# A nanobody interface on the L-rhamnose operon regulatory protein RhaS

The binder covers a mostly helical surface of RhaS from Bacteroidia, where exposed nonpolar side chains lie among charged ones and short loops connect the helices. The target sequence may represent a single domain of the protein. All structures and outcomes described here are computed predictions, and none comes from an experiment.

Target sequence: MFFKKMVEVVKENINNSSFSKDDFAAAMNVSSSLLYKKVKSLTNLSPSEFIKSIRLDFSLELIQMQKYSVTEVSELSGFSSVAYFSTVFRKHYGKSPTQIF

Starting nanobody sequence: EVQLVESGGGLVRAGGSLRLSCAASLRGFSLNHFTMGWFRQDPGKEREFVAAINWAVSTTSYPDSVKGRFTISKDNARNAVYLQMNNLKPEDTAVYYCAVGFGFSSDPSEYDYWGQGTQVTVSS

Computed backbone of the complex, before any changes:
């Protein structure tokens, strides 16, 4: 129940590059401290890592559809720039987005 | 919480092979958001990167000292990674640690969860 709401809240805000861990806590109606404890317990990730993981998962799904440019994937996934998206993606997966296209 | 259990260490002659295993026990989110790595350490020295694999896209990395001799692989069904070590040399003698971290890295400080280690000894 709480886990499903965590995923829903982040997905509803996925294209909002300004959506922070504090916005996440507010949307979940809990303190930032309680959010950290619950997210860490349920996922082994911090709230910031959880948000990033949902965005990266979504970007990988979009890439696999073979319908979008790297720029479109970046924007739809809530990254502030293509350069930043490519850096975060490569740091996370060990490959750039274009290496998976 | 992530718990890691290594196995497969032991004593082997130079030129021989060993296969290390690391089983991950997870509560919550899956390994898809993590990288699993192998590190090794001699007493009194810093941990040395040996191999890493990103779970979601299977990106691998090795330092030159083991490239071509060691192979990291994964088993999705068992939440496990393996390190196949071939053509072992005395300088490969160390305690080998399995580790898990967010993202892809060769830096041990980027890994949050560590096993207890398994001893590998390569005799001349």
């Amino acid at each position: 129940m709480f886990f499903k709401k965590m995923v829903e809240v982040v997905k509803e805000n996925i294209n909002n590059s300004s959506f922070s861990k504090d916005d996440f806590a507010a949307a979940m109606n809990v303190s930032s401290s309680l959010l950290y404890k619950k997210v860490k317990s349920l996922t082994n990730l911090s709230p910031s890592e959880f948000i990033k993981s949902i965005r990266l998962d979504f970007s990988l799904e979009l890439i696999q559809m073979q319908k979008y440019s790297v720029t479109e994937v970046s924007e739809l996934s809530g990254f502030s720039s293509v350069a930043y998206f490519s850096t975060v993606f490569r740091k996370h997966y060990g490959k750039s987005p274009t290496q998976i296209f | 919480e992530v718990q890691l259990v290594e196995s497969g260490g032991g004593l082997v002659r130079a030129g021989g092979s060993l296969r290390l295993s690391c089983a991950a026990s997870l509560r919550g989110f899956s390994l898809n958001h993590f990288t699993m790595g192998w590190f090794r350490q001699d007493p009194g020295k810093e941990r040395e990167f040996v191999a890493a694999i990103n779970w979601a896209v299977s990106t691998t990395s090795y330092p030159d000292s083991v490239k071509g001799r060691f192979t990291i692989s994964k088993d999705n069904a068992r939440n496990a990674v393996y390190l196949q070590m071939n053509n072992l040399k005395p300088e490969d003698t160390a305690v080998y640690y399995c580790a898990v971290g967010f993202g892809f890295s060769s830096d041990p400080s980027e890994y949050d969860y560590w096993g207890q280690g398994t001893q590998v000894t390569v005799s001349s």

Residues are numbered sequentially along each chain, without an antibody numbering scheme. Each step makes a mutation in the reference, the best design up to that point, and is compared with it.

## CDR2 and the target stretch from H92 to K95

Step 1 changes N to D at position 54 in CDR2. The asparagine hydrogen-bonds to the backbone of target H92 and rests against Y93. The variant comes out behind in the prediction and is dropped. It has no reliable modelled placement, but a plausible cause is that aspartate cannot donate a hydrogen bond as the amide can.

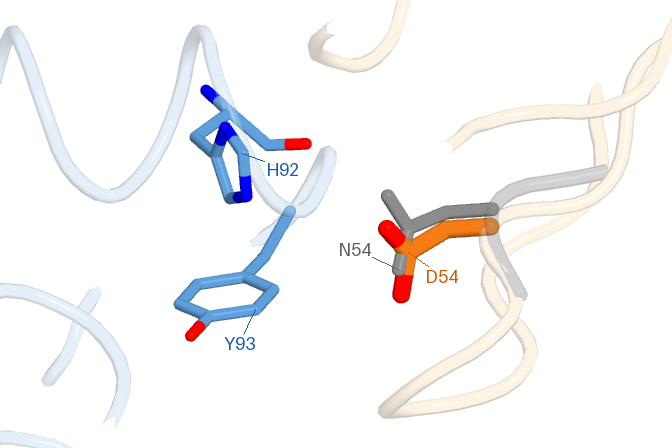
N to D at position 54 beside target H92 and Y93, with the old side chain in gray, the new one in orange and target residues in blue. In every panel, a dashed line is a polar contact in that particular model; the description keeps to bonds found in a majority of the models.

Step 2 changes T to D at position 59, where threonine hydrogen-bonds to the backbone of target Y93 and contacts G94 and K95. A weaker binder is expected, so threonine stays. The variant's position on the target is uncertain. Pairing with the nearby lysine might seem attractive, but losing the hydroxyl probably costs more.

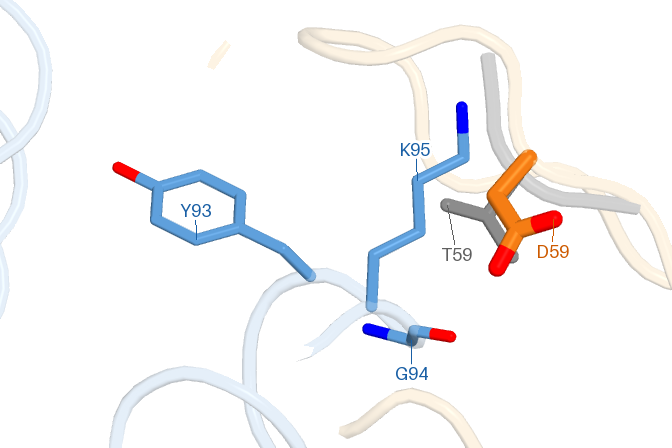
T to D at position 59 near target Y93, G94 and K95, with the variant laid onto the earlier design's pose.

## CDR3 beside target K91 and H92

Step 3 replaces G with P at position 103 in CDR3. The glycine only grazes target K91 and H92. The prediction puts this variant behind, and it is set aside. No dependable complex emerges; proline may force a backbone shape that suits the neighbouring residues poorly.

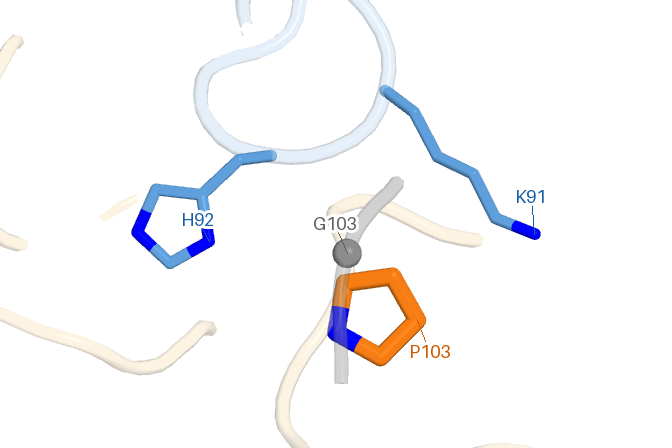
G to P at position 103, with target K91 and H92.

Step 4 changes G to R at position 103, the same glycine that lightly brushes target K91 and H92. This design comes out far ahead in the prediction and becomes the reference. The arginine lies against K91 despite their shared positive charge. Binder F102 gains a backbone hydrogen bond to target H92, while binder H33 loses contact with target S53. The long side chain may fill vacant space and settle the loop, although the contacts do not fully explain so large a gain.

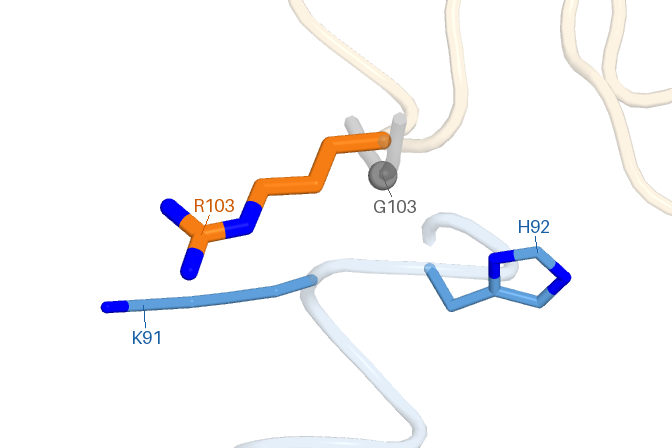
G to R at position 103, with target K91 and H92.

## Contacts across the three binder loops

Step 5 changes F to L at position 34 in CDR1, where the ring lies against target L45. The variant is expected to be a much weaker binder and is discarded. Its binding mode is unresolved. Leucine is also nonpolar, so the size or flat shape of the ring probably matters.

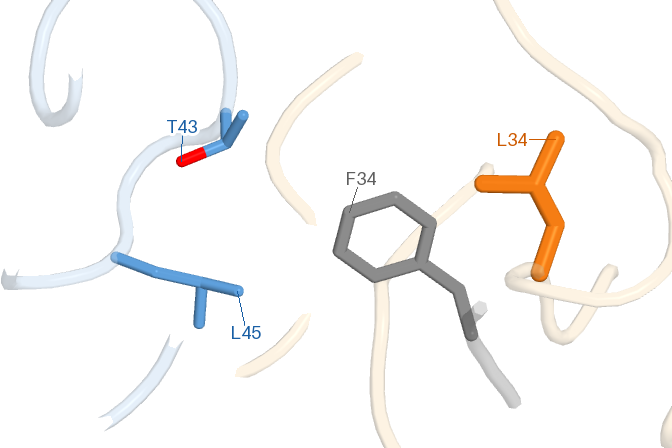
F to L at position 34, with target T43 and L45.

Step 6 changes F to Q at position 104 in CDR3. This phenylalanine covers target Y93 and G94, and its backbone hydrogen-bonds to the backbones of K91 and H92. The mutation falls far behind in the prediction and is not kept. No trustworthy pose is found. Glutamine could make the same backbone bonds, which suggests that the ring helps hold the segment in place.

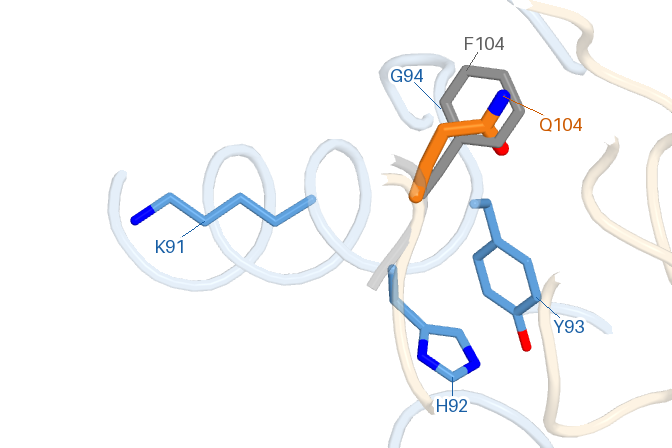
F to Q at position 104, with target K91, H92, Y93 and G94.

Step 7 changes V to W at position 57 in CDR2. The valine nestles among target L60, Y93 and I100. Much weaker binding is expected, and the reference stands. The variant cannot be placed with confidence, perhaps because the indole is too large for this nonpolar patch.

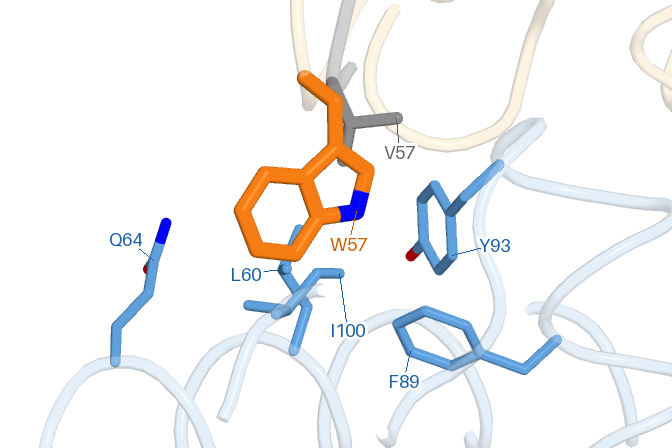
V to W at position 57, with target L60, Q64, F89, Y93 and I100.

Step 8 repeats T to D at position 59, now with R103 present. Threonine still bonds to the backbone of target Y93 and touches G94 and K95. The variant comes out far behind in the prediction and is dropped. The pose is again uncertain, consistent with a need for the hydroxyl in both backgrounds.

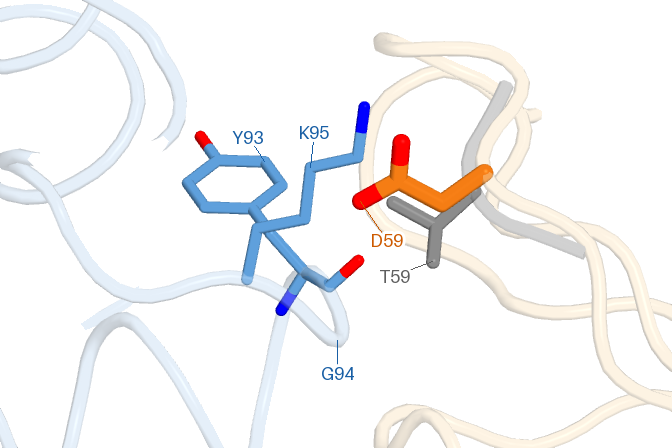
T to D at position 59 in the R103 background, laid onto the earlier design's pose near target Y93, G94 and K95.

## The nonpolar patches facing CDR1 and CDR2

Step 9 changes F to Y at position 29 in CDR1. The phenylalanine sits among target F3, T43, L45 and F50. The variant is expected to be a stronger binder and takes over as the reference. Tyrosine retains those contacts, reaches and hydrogen-bonds to target S53, and forms a backbone-to-backbone hydrogen bond with L42. The added hydroxyl probably finds a polar partner at the rim of the patch without disturbing the ring's fit.

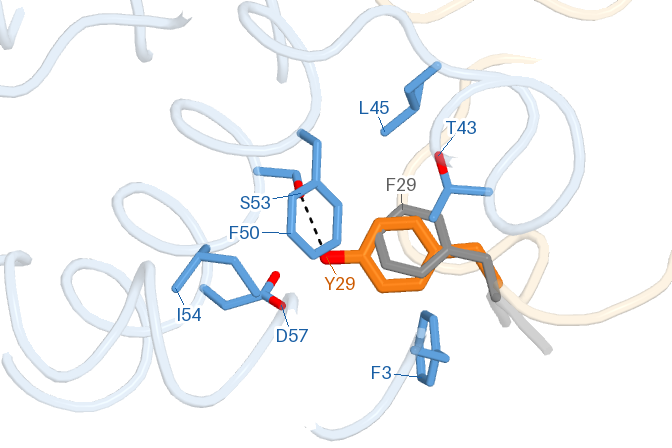
F to Y at position 29, with target F3, T43, L45, F50, S53, I54 and D57.

Step 10 changes V to F at position 57, the valine that meets target L60, Y93 and I100. The prediction leaves this design far behind, and valine is retained. As with tryptophan, no convincing placement results, and crowding by the aromatic ring is a likely cause.

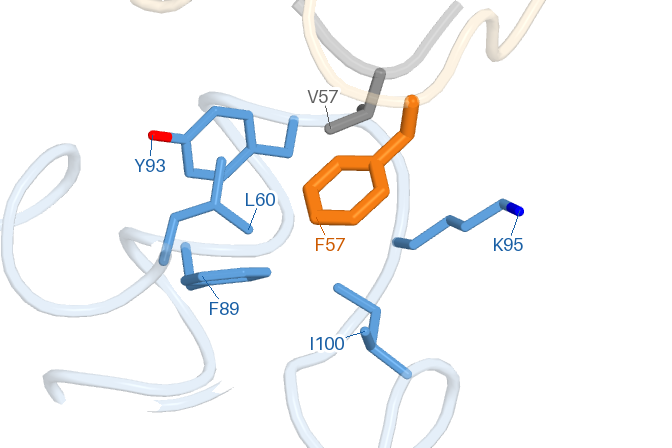
V to F at position 57, with target L60, F89, Y93, K95 and I100.

Step 11 changes V to S at position 57, putting a small polar residue where valine contacts target L60, Y93 and I100. It too is expected to bind much more weakly and is discarded. Its pose is unreliable. Together, the three substitutions suggest that the site needs a side chain that is both compact and nonpolar.

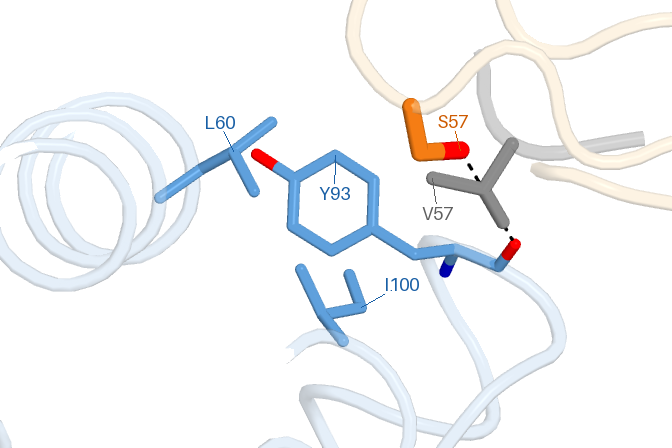
V to S at position 57, with target L60, Y93 and I100.

Step 12 changes G to M at position 28 in CDR1, where glycine makes only marginal contact with target L42. This variant comes out ahead in the prediction and is the new reference. Methionine lies against target F3 and L42 and forms a backbone-to-backbone hydrogen bond with L42. Binder R27 also gains a hydrogen bond to target S41. The flexible side chain probably covers nonpolar surface that glycine leaves exposed.

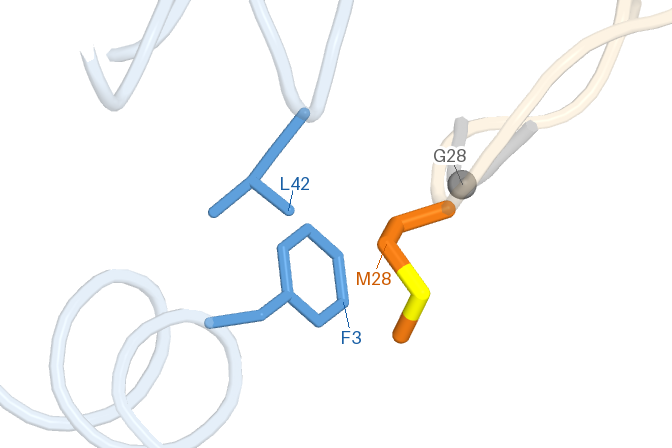
G to M at position 28, with target F3 and L42.

## The target surface from K40 to D57

Step 13 changes F to V at position 102 in CDR3. The ring spans target L45, E49, K52, S53 and H92, and the backbone hydrogen-bonds to H92. A weaker binder is expected, so phenylalanine remains. Valine keeps only the backbone bond and appears too short to bridge the surface. Binder Y29 gains contact with target I54, while binder H33 touches target D57 but no longer hydrogen-bonds to it. Binder D112 is no longer close to the like charge of target E49, which evidently does not compensate.

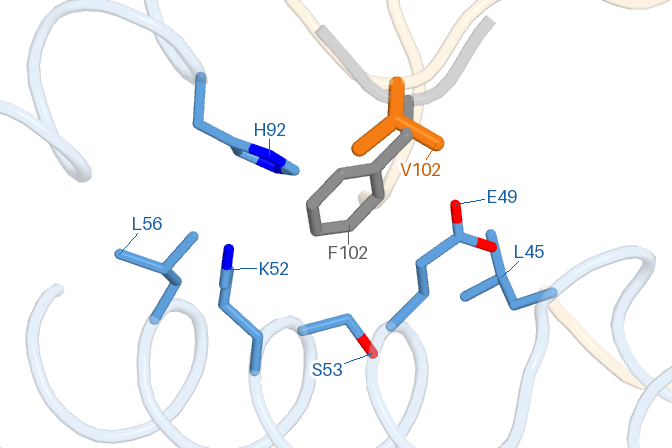
F to V at position 102, with target L45, E49, K52, S53, L56 and H92.

Step 14 changes F to E at position 34, whose ring now contacts target N44 and L45. The variant lands far behind in the prediction and is not carried forward. It has no well-defined pose. A charge beside L45 is probably unfavorable, and, as with leucine, the ring is lost.

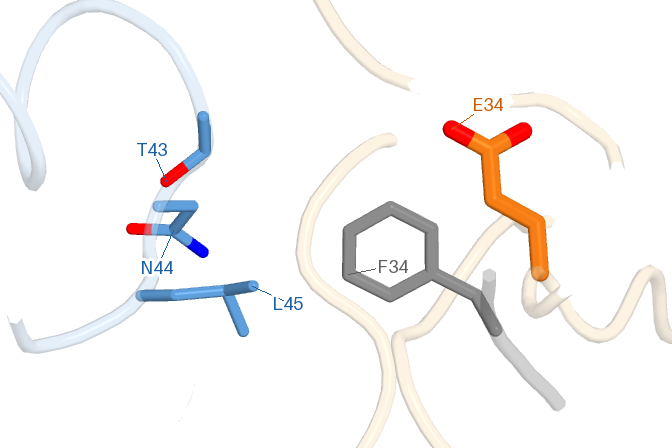
F to E at position 34, with target T43, N44 and L45.

Step 15 changes D to Y at position 112 in CDR3. The aspartate forms a salt bridge with target K40 but also sits near the negative E49. The design is expected to be a much weaker binder, and aspartate is kept. Tyrosine contacts target N44, while binder V2 loses its contact and backbone hydrogen bond with that residue. Binder R27 loses its bond to target S41, and binder H33 gains contact with target D57. Losing the salt bridge and disturbing this edge likely outweigh any relief of repulsion.

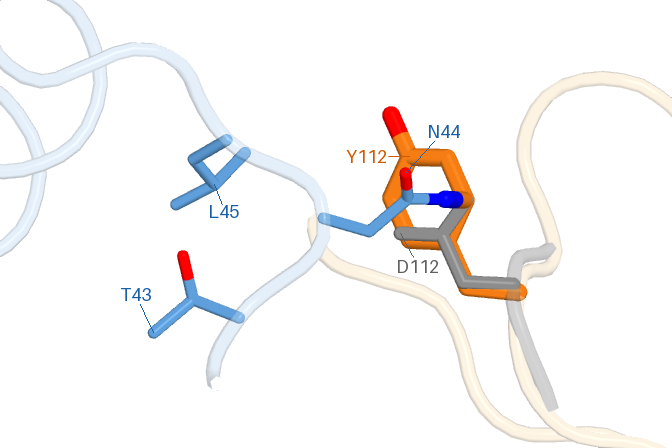
D to Y at position 112 near target T43, N44 and L45, with the old binder laid onto the new pose.

Step 16 changes H to S at position 33 in CDR1, where histidine hydrogen-bonds to target D57. The prediction places the variant far behind, and the reference is unchanged. The complex cannot be modelled reliably; serine may be too short to reach the carboxylate.

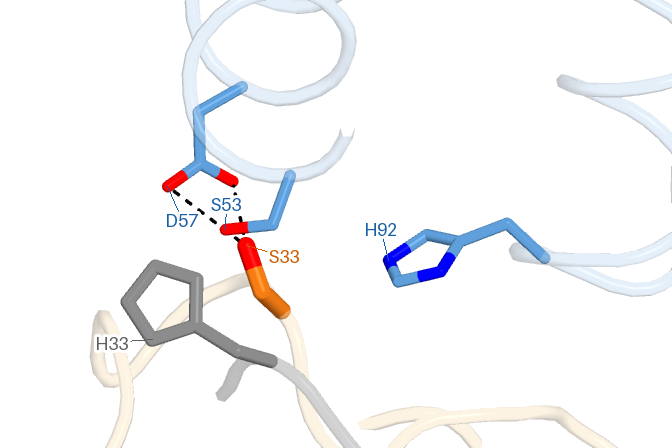
H to S at position 33, with target S53, D57 and H92.

## The assembled interface

The best design overall is that of step 12, carrying G to M at position 28, F to Y at position 29 and G to R at position 103. It comes out far ahead of the starting nanobody in the prediction, and its interface is modelled with confidence.

Final nanobody sequence: EVQLVESGGGLVRAGGSLRLSCAASLRMYSLNHFTMGWFRQDPGKEREFVAAINWAVSTTSYPDSVKGRFTISKDNARNAVYLQMNNLKPEDTAVYYCAVGFRFSSDPSEYDYWGQGTQVTVSS

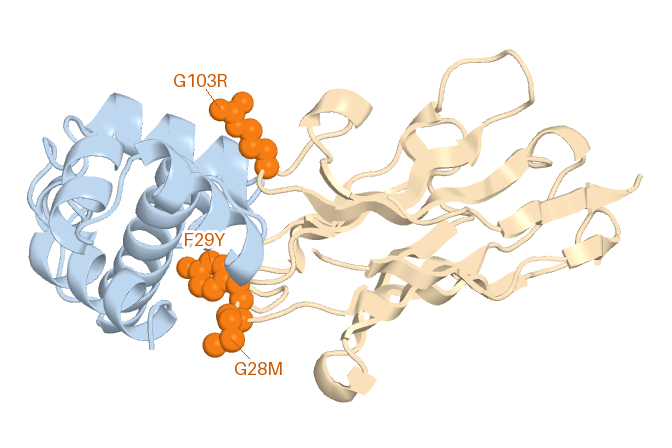
The whole final complex, with the target in pale blue, the binder in pale orange and the side chains that differ from the start as orange spheres.

## What the target wants from a binder

Around target F3, L42, L45 and F50, the predictions favor generous nonpolar coverage from CDR1: methionine at binder position 28, phenylalanine at 34, and a tyrosine at 29 that also bonds to target S53. The patch formed by target L60, Y93 and I100 prefers a compact valine at binder position 57.

Along the target stretch from K91 to K95, the predictions favor hydrogen bonds to the backbone, with neutral N54 and T59 in CDR2 and aromatic F102 and F104 in CDR3. Arginine suits binder position 103 despite the nearby target lysines. Binder H33 and D112 supply polar partners for target D57 and K40, respectively.

The changes to avoid, by these predictions, are aspartate at binder position 54 or 59, proline at 103, and an aromatic or small polar residue at 57. Giving up the rings at 34, 102 or 104 is also disfavored, as is serine at 33 or tyrosine at 112.